# Designing a minibinder against acylphosphatase

The target is acylphosphatase from an unclassified Reichenbachiella.

Target sequence: MSSMEIGKSIIVKGKVQGVFFRASTYEVAERLGLTGWVMNRPDGSVEIEAHGDVADLAELVVWCGTGSEFSHVEEVVASDLLYEPSYDTFEIRY

Starting binder sequence: SLEELSKYVRQLFDTIFEKILFELKSQISDPEEYRKIMKKIREKIDEQVKKDIEALKKAFEAQ

Structure prediction before any mutation:
């Protein structure tokens, strides 16, 4: 198969909170047809869980390296989820 | 501290923008119109955040 669906856990580090990163992630994920969530973590990073087509997830990971307009991304750590996520939408978690 | 308060202001406006995003997404079906309006709102919010942070800095310097 040239296309398959998987899940990714993504941690984005840098100046990524207070710069509309979650809203931008939401818009990218919606455009790509991904499900899951994005949230701010207490340590200043942004955490994402996303499920969908493997190529679309790769595009999301690439986008995370650029981030939102005023962000400064220092590191993106992406790994495959060991479980199958079951989300209906992509949401921002608080 | 000024740094902590500035961080709070930025996070507050992030949340406000996200709530506006969800409200308008349910009301605007044309994706291009939606993106155009959200861009304008984001620019205005960013402008206001900068003004509020600058006002906080001046208030702290006056003490």
């Amino acid at each position: 198969m040239s296309s398959m669906e998987i899940g990714k856990s993504i941690i984005v580090k840098g100046k990524v909170q207070g710069v509309f990163f979650r809203a931008s992630t939401y818009e990218v994920a919606e455009r790509l047809g991904l499900t899951g969530w994005v949230m701010n973590r207490p340590d200043g990073s942004v955490e994402i869980e996303a499920h969908g087509d493997v190529a679309d997830l790769a595009e999301l990971v690439v986008w995370c390296g650029t981030g939102s307009e005023f962000s400064h991304v220092e590191e993106v750590v992406a790994s495959d989820l060991l479980y199958e996520p079951s989300y209906d939408t992509f949401e921002i978690r608080y | 501290s000024l740094e902590e308060l500035s961080k709070y202001v930025r996070q507050l406006f992030d949340t406000i923008f996200e709530k506006i995003l969800f409200e308008l997404k349910s009301q605007i079906s044309d994706p291009e119109e939606y993106r155009k309006i959200m861009k304008k709102i984001r620019e205005k919010i960013d402008e206001q955040v900068k003004k509020d942070i600058e006002a906080l800095k001046k208030a702290f310097e006056a003490q």

Every complex described here is a computer model, and every binding outcome is a prediction drawn from those models rather than a measurement.

## The two helices and target Phe20

The first variant combines Pro31Ile, Tyr34Arg and Arg42Tyr in the binder's second helix, and it underperforms the starting design in silico. Originally, Pro31 makes no lasting contact, Tyr34 grazes target Glu27, and Arg42 rests against target Phe20. The variant cannot be placed reliably on the target, so its new contacts are unknown.

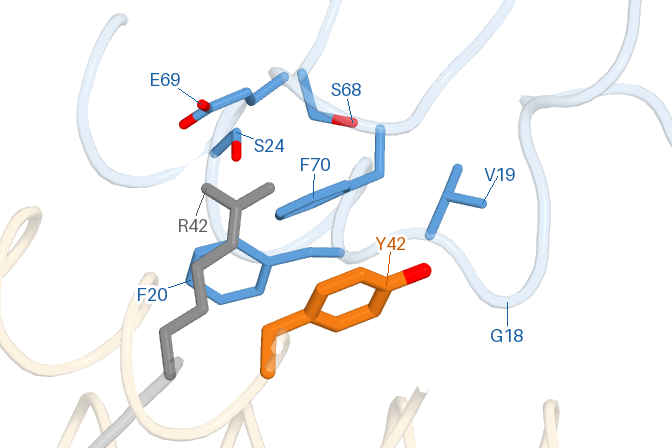
Arg42Tyr near target Phe20, Glu69 and Phe70, with the old side chain in gray, the new one in orange and target residues in blue. These views use one predicted model apiece and draw its polar contacts as dashes; the discussion ignores those that don't recur across predictions.

With Leu21Gly, Phe22Leu and Arg42Leu, predicted affinity falls sharply. In the first helix, Leu21 lies against target Ala23, Tyr26 and Glu27, and Phe22 against target Tyr26 and Ile92. No dependable pose emerges. Glycine removes a packing side chain and tends to loosen helices, but the other substitutions may share the blame.

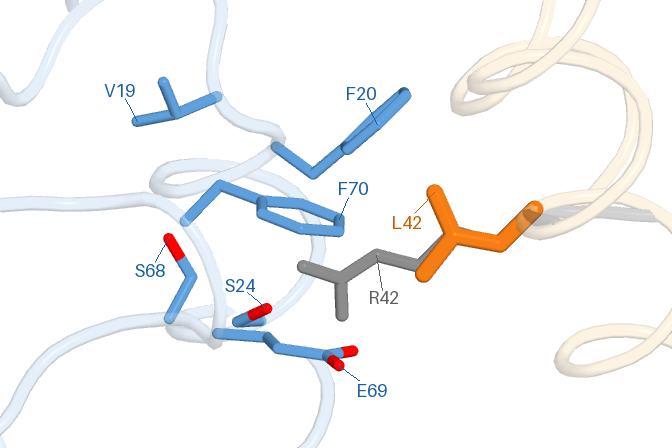
Arg42Leu near target Phe20, Glu69 and Phe70, with the variant overlaid on the earlier pose.

Val49Lys, in the second helix, raises predicted affinity greatly. Valine has no stable contact, whereas the longer lysine donates a hydrogen bond to the backbone of target Gly18. Binder Asp46 also settles against target Phe20. The added reach probably helps secure this helix to the target loop. This variant becomes the best design so far, on which further substitutions are made.

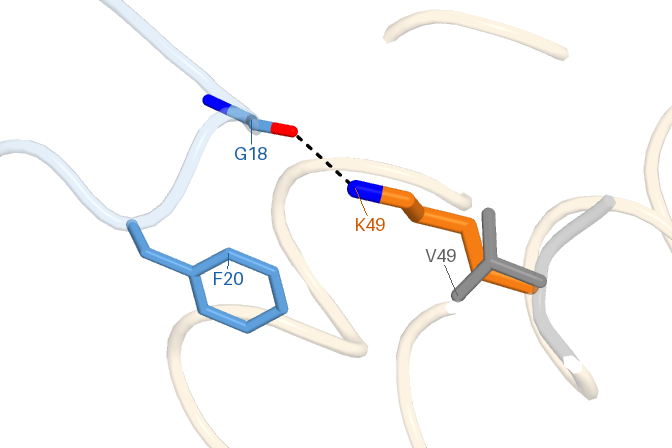
Val49Lys beside target Gly18 and Phe20.

## The first helix and its neighbors

A variant carrying Asp14Gln, Thr15Trp and Phe17Leu underperforms by a wide margin in silico. Binder Asp14 hydrogen bonds to the backbone of target Gly18, Val19 and Phe20. Thr15 bonds to target Arg22 and touches target Tyr94, while Phe17 covers target Phe20 and Ala23. The variant's placement is uncertain. A short carboxylate suits a run of backbone amides, and neutral, longer glutamine may be a poor substitute.

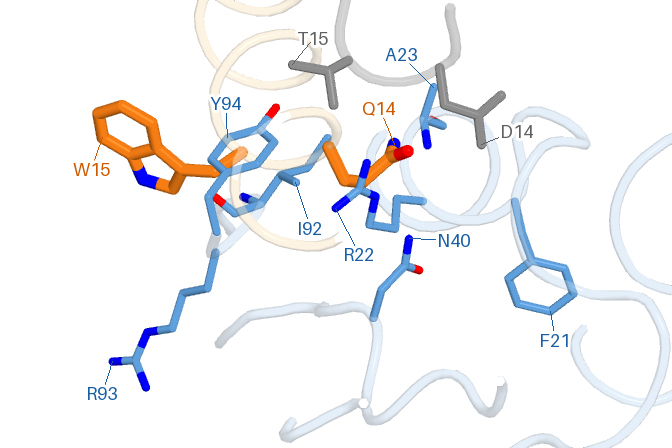
Asp14Gln and Thr15Trp near target Arg22, Asn40 and Tyr94, overlaid on the earlier pose.

Phe22Arg alone causes a large decrease in predicted affinity. The binder's ring packs against target Tyr26 and Ile92, but arginine finds no lasting partner. Binder Thr15 also loses its contacts, and Leu21 leaves target Glu27. This nonpolar patch appears to need a hydrophobic side chain.

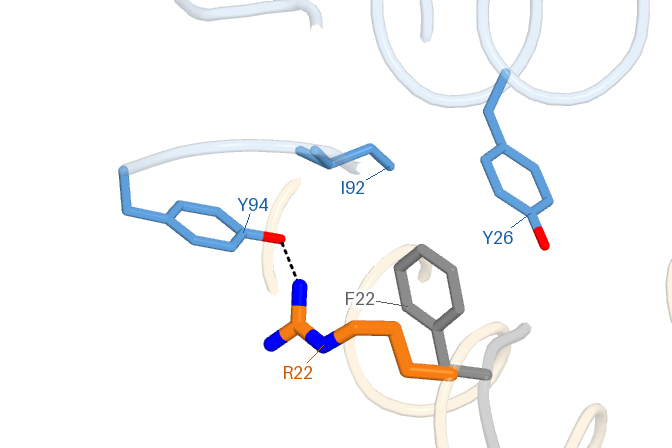
Phe22Arg beside target Tyr26, Ile92 and Tyr94.

Predicted affinity also falls steeply with Tyr34His, Ile45Lys and Asp46Glu in the second helix. Tyr34 is marginal to the interface, but Ile45 and Asp46 both lie against target Phe20. The model yields no trustworthy pose. Replacing a hydrophobic contact with charged lysine is one possible cause.

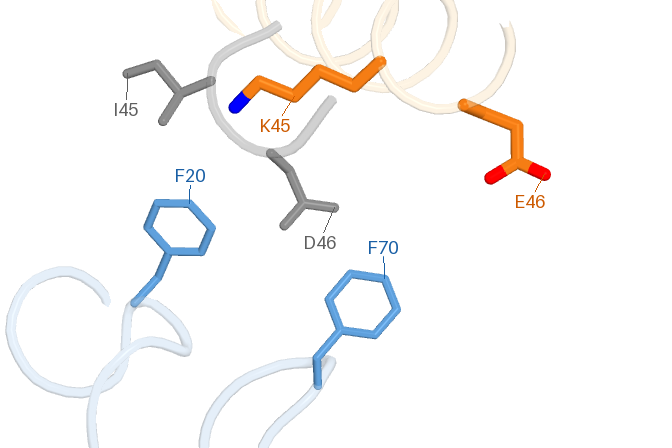
Ile45Lys and Asp46Glu near target Phe20 and Phe70, overlaid on the earlier pose.

The combination of Asp14Val, Leu21Phe and Arg42Gln heavily underperforms the best design so far in silico, and its binding mode is unresolved. Valine's side chain cannot make Asp14's hydrogen bonds, and glutamine cannot keep the salt bridge that Arg42 now forms with target Glu69. Phenylalanine also adds bulk where Leu21 meets target Tyr26 and Glu27.

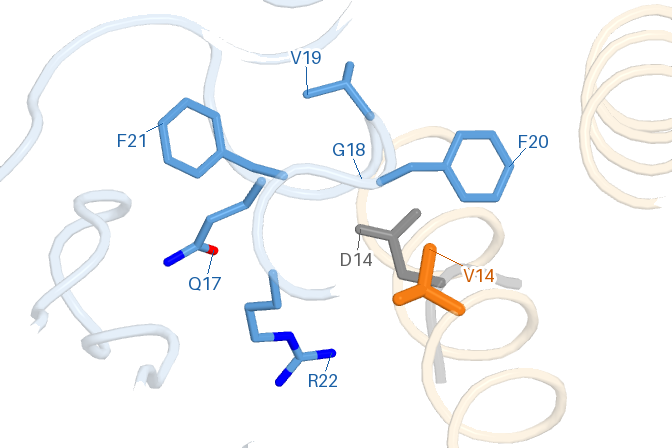
Asp14Val beside target Gly18, Val19 and Phe20, overlaid on the earlier pose.

For Arg10Leu, Asp14Phe and Lys25His, predicted affinity decreases sharply. Binder Arg10 rests on target Gly18, while Lys25 lies along target Tyr26 and forms a salt bridge with target Glu30. Again there is no reliable pose, and again the carboxylate at binder position 14 is gone, although never as the only change.

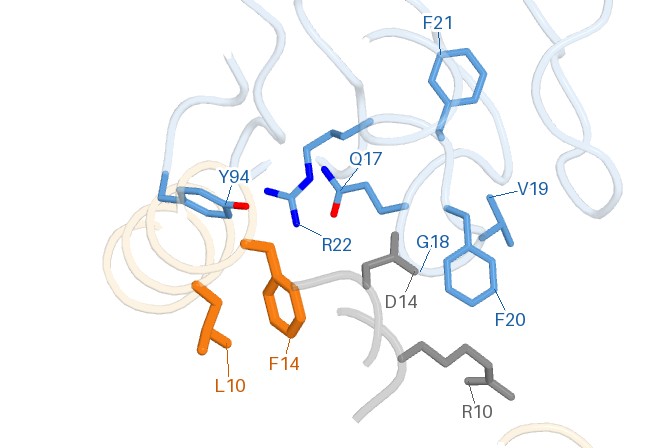
Asp14Phe and Arg10Leu near target Gln17, Gly18 and Phe20, overlaid on the earlier pose.

Leu21Arg, Lys25Ser and Lys49Asp together lower predicted affinity greatly, leaving the pose undetermined. Arginine puts a charge where leucine packs, serine is too short to bridge to target Glu30, and aspartate cannot donate lysine's hydrogen bond to target Gly18. Any of these could contribute.

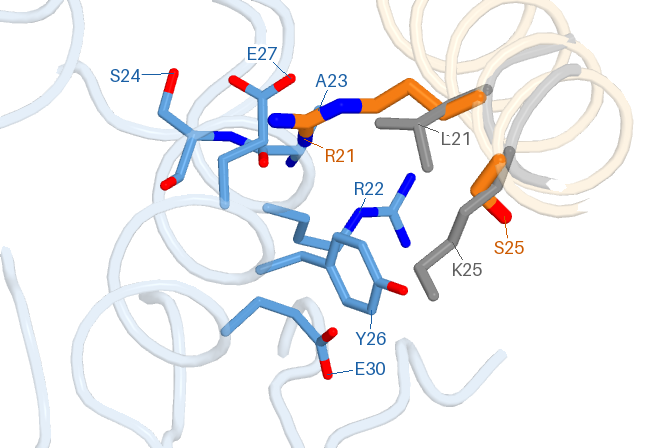
Leu21Arg and Lys25Ser near target Tyr26, Glu27 and Glu30, overlaid on the earlier pose.

The single substitution Thr15Ile underperforms badly in silico. Isoleucine keeps the contact with target Tyr94 but lacks the hydroxyl that bonds to target Arg22. A larger nonpolar group may sit poorly beside that charge, though the contacts alone hardly explain so large an effect.

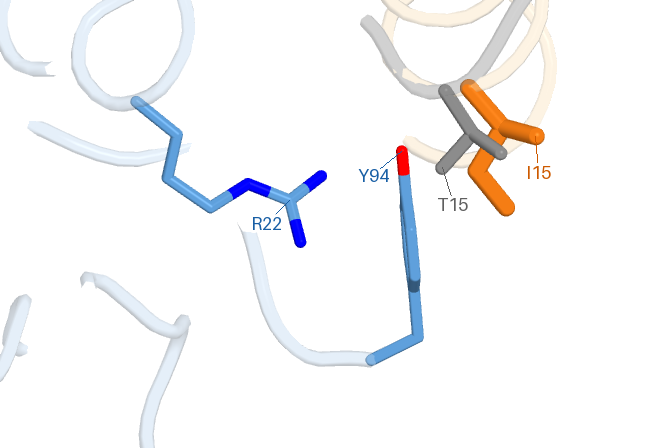
Thr15Ile beside target Arg22 and Tyr94.

With Phe17Ile, Leu21Asn and Lys25Val, predicted affinity falls far below that of the best design so far. The original side chains form a stripe along the first helix, covering the target from Phe20 to Tyr26 and Glu30. The replacements are smaller, more polar or uncharged and may cover it poorly, but no credible pose is available to check this.

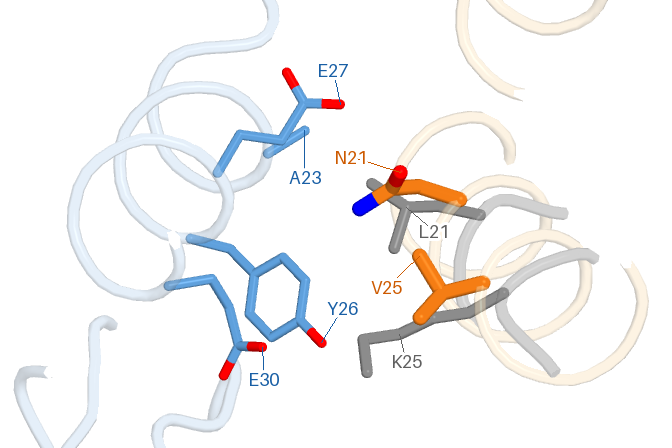
Leu21Asn and Lys25Val near target Ala23, Tyr26 and Glu30, overlaid on the earlier pose.

## The target's aromatic patches

Arg42Tyr, now on its own, produces a large decrease in predicted affinity. Arginine lies against target Phe20 and pairs with target Glu69. With tyrosine the binder shifts, and the new ring meets target Met4, Ile6, Val54 and Asp80, hydrogen bonding to the last. Binder Asp14 loses its bonds to target Val19 and Phe20, and Thr15 its bond to target Arg22. Arginine thus seems to help hold the binder in place.

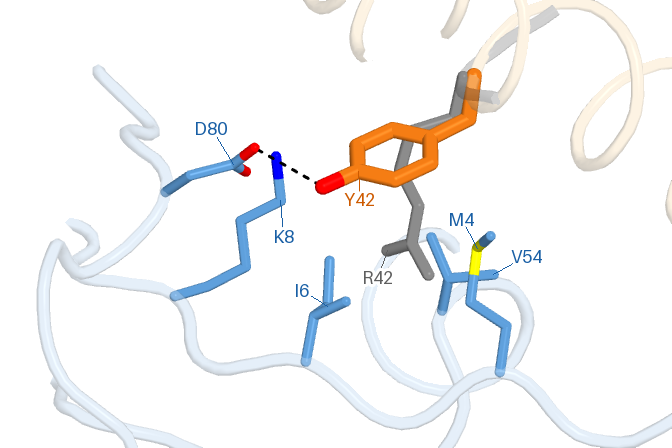
Arg42Tyr near target Met4, Ile6, Val54 and Asp80, with the earlier binder overlaid on the variant's pose.

Phe22Met leaves predicted affinity about the same and is not kept. Methionine touches target Tyr26 and Ile92 just as phenylalanine does. Set beside the arginine result, this suggests that the patch needs a sizeable hydrophobic group, which need not be aromatic.

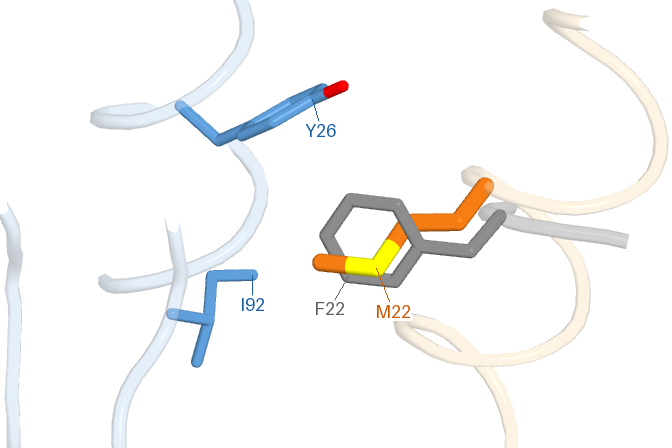
Phe22Met beside target Tyr26 and Ile92.

Asp46His performs on a par with the best design so far in silico and is also set aside. Histidine trades aspartate's contact with target Phe20 for one with target Phe70. Binder Thr15 loses both target Arg22 and Tyr94 at no evident net cost, so a lost hydrogen bond is probably not the whole explanation for Thr15Ile.

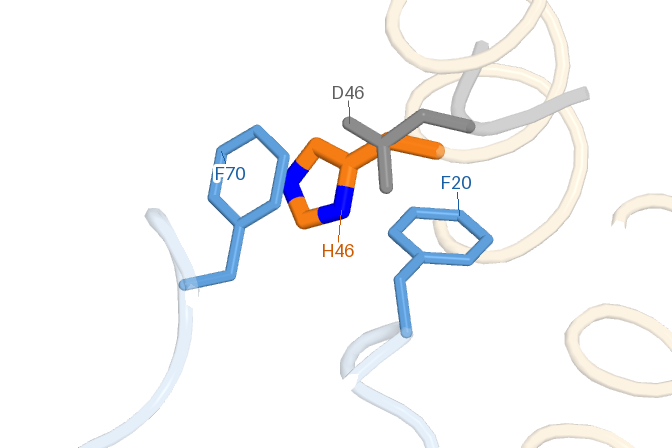
Asp46His beside target Phe20 and Phe70.

## Charged residues around the interface

When Gln11Glu and Glu43Arg accompany Asp46His, predicted affinity rises. Binder Gln11 hydrogen bonds to target Gln17, whereas Glu11 forms a salt bridge with target Arg22 and bonds to target Asn40. Binder Glu43 has no steady partner, but Arg43 pairs with target Glu69. His46 touches target Phe20 and Phe70, and Thr15 again disengages. Since Asp46His alone is neutral, the complementary charges are the likelier source of the gain. All three substitutions are carried forward.

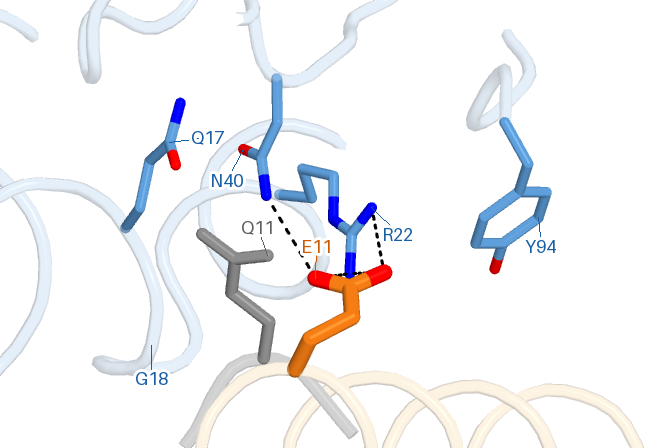
Gln11Glu near target Gln17, Arg22 and Asn40.

Predicted affinity decreases with Arg42Gln, Arg43Leu and Lys49Tyr. Gln42 still contacts target Phe20 and Phe70, and Leu43 reaches target Phe70, but the salt bridges to target Glu69 disappear. Tyr49 only brushes target Gly18. In the first helix, Arg10 gains contacts with target Gln17 and Gly18, and Asp14 gains a bond to target Asn40 while losing its packing against target Phe20. These adjustments apparently cannot replace what the basic side chains provide.

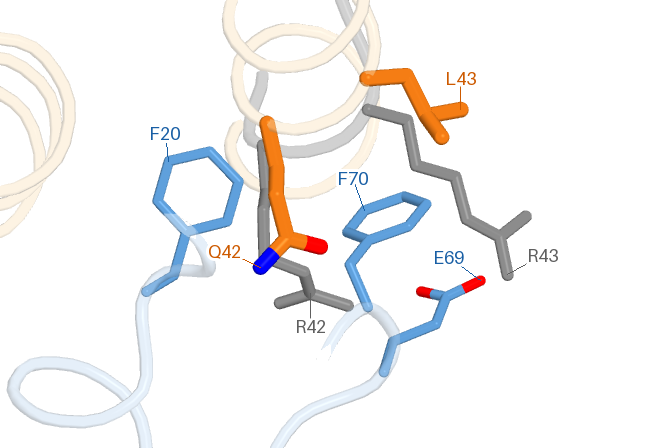
Arg42Gln and Arg43Leu near target Phe20, Glu69 and Phe70.

The variant with Tyr34Arg, Ile45Leu and His46Asn outperforms the best design so far in silico and takes its place. Where Tyr34 skims target Glu27, Arg34 forms a salt bridge with target Glu30. Leu45 keeps the contact with target Phe20, Asn46 keeps those with target Phe20 and Phe70, and Arg43 now also packs against target Glu69. The new charge pair may help, but its share is not isolated, and Tyr34Arg also appears in the underperforming first variant.

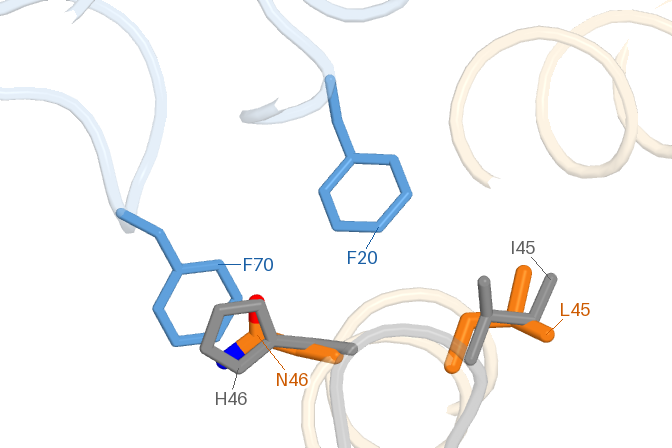
His46Asn and Ile45Leu beside target Phe20 and Phe70.

## The face opposite the target helix

Leu21Trp, Phe22Val and Arg34Asn make predicted affinity fall steeply. Trp21 retains target Tyr26 and Glu27 but loses target Ala23. Val22, probably too short, no longer holds target Tyr26 and Ile92, and Asn34 gives up the salt bridge to target Glu30. Binder Lys25 loses a hydrogen bond to target Tyr26. Binder Glu18 and Arg35 gain contacts with target Ala23 and Glu27 respectively, but Arg35 also approaches the like charge of target Arg31.

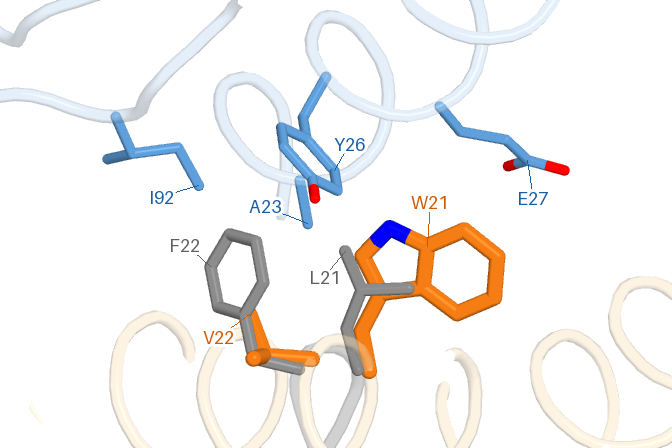
Leu21Trp and Phe22Val near target Ala23, Tyr26, Glu27 and Ile92.

A variant with Phe17Ile, Glu18Gln and Asn46Met strongly underperforms in silico. Binder Glu18 packs among target Arg22, Ile92 and Tyr94, forming a salt bridge with the arginine and a hydrogen bond with the tyrosine. Glutamine removes that charge, while the other substitutions alter side chains bordering target Phe20. Without a reliable pose, their effects cannot be separated.

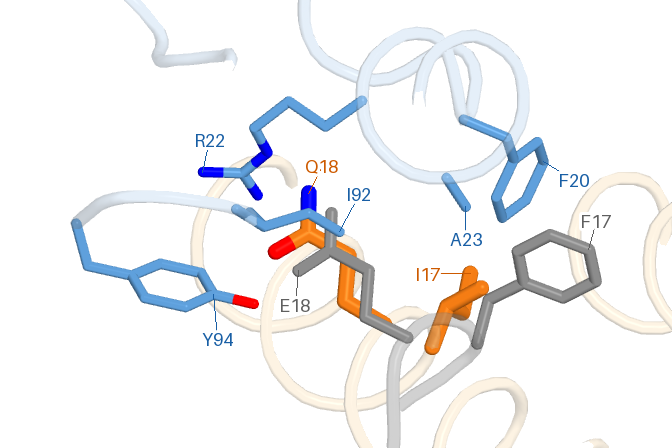
Glu18Gln and Phe17Ile near target Phe20, Arg22 and Tyr94, overlaid on the earlier pose.

## What the target wants from a binder

The best design overall carries Gln11Glu, Tyr34Arg, Glu43Arg, Ile45Leu, Asp46Asn and Val49Lys. It far outperforms the starting design in silico, and its interface is modeled with confidence.

Final binder sequence: SLEELSKYVRELFDTIFEKILFELKSQISDPEERRKIMKKIRRKLNEQKKKDIEALKKAFEAQ

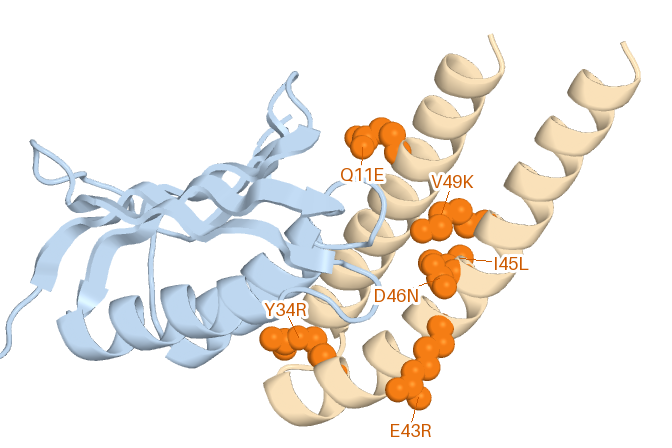
The final complex, with the target in pale blue, the binder in pale orange and side chains that differ from the start as orange spheres.

The predictions favor a binder that grips the backbone of the target's Gly18 to Phe20 loop with Asp14 and Lys49. They favor hydrophobic cover from Phe17 and Leu45 on target Phe20, Leu21 on target Ala23 and Tyr26, and phenylalanine or methionine at position 22 on target Tyr26 and Ile92. Binder position 46, beside target Phe20 and Phe70, accepts several polar side chains.

Around this core, the favored charges complement the target's: Glu11 and Glu18 face target Arg22, Lys25 and Arg34 face target Glu30, and Arg42 and Arg43 face target Glu69.

The clearest substitutions to avoid, each tested alone, are Phe22Arg, Thr15Ile and Arg42Tyr. The predictions also disfavor replacing Asp14, Phe17 or Leu21 and removing the paired charges, although that evidence comes largely from variants with several substitutions at once.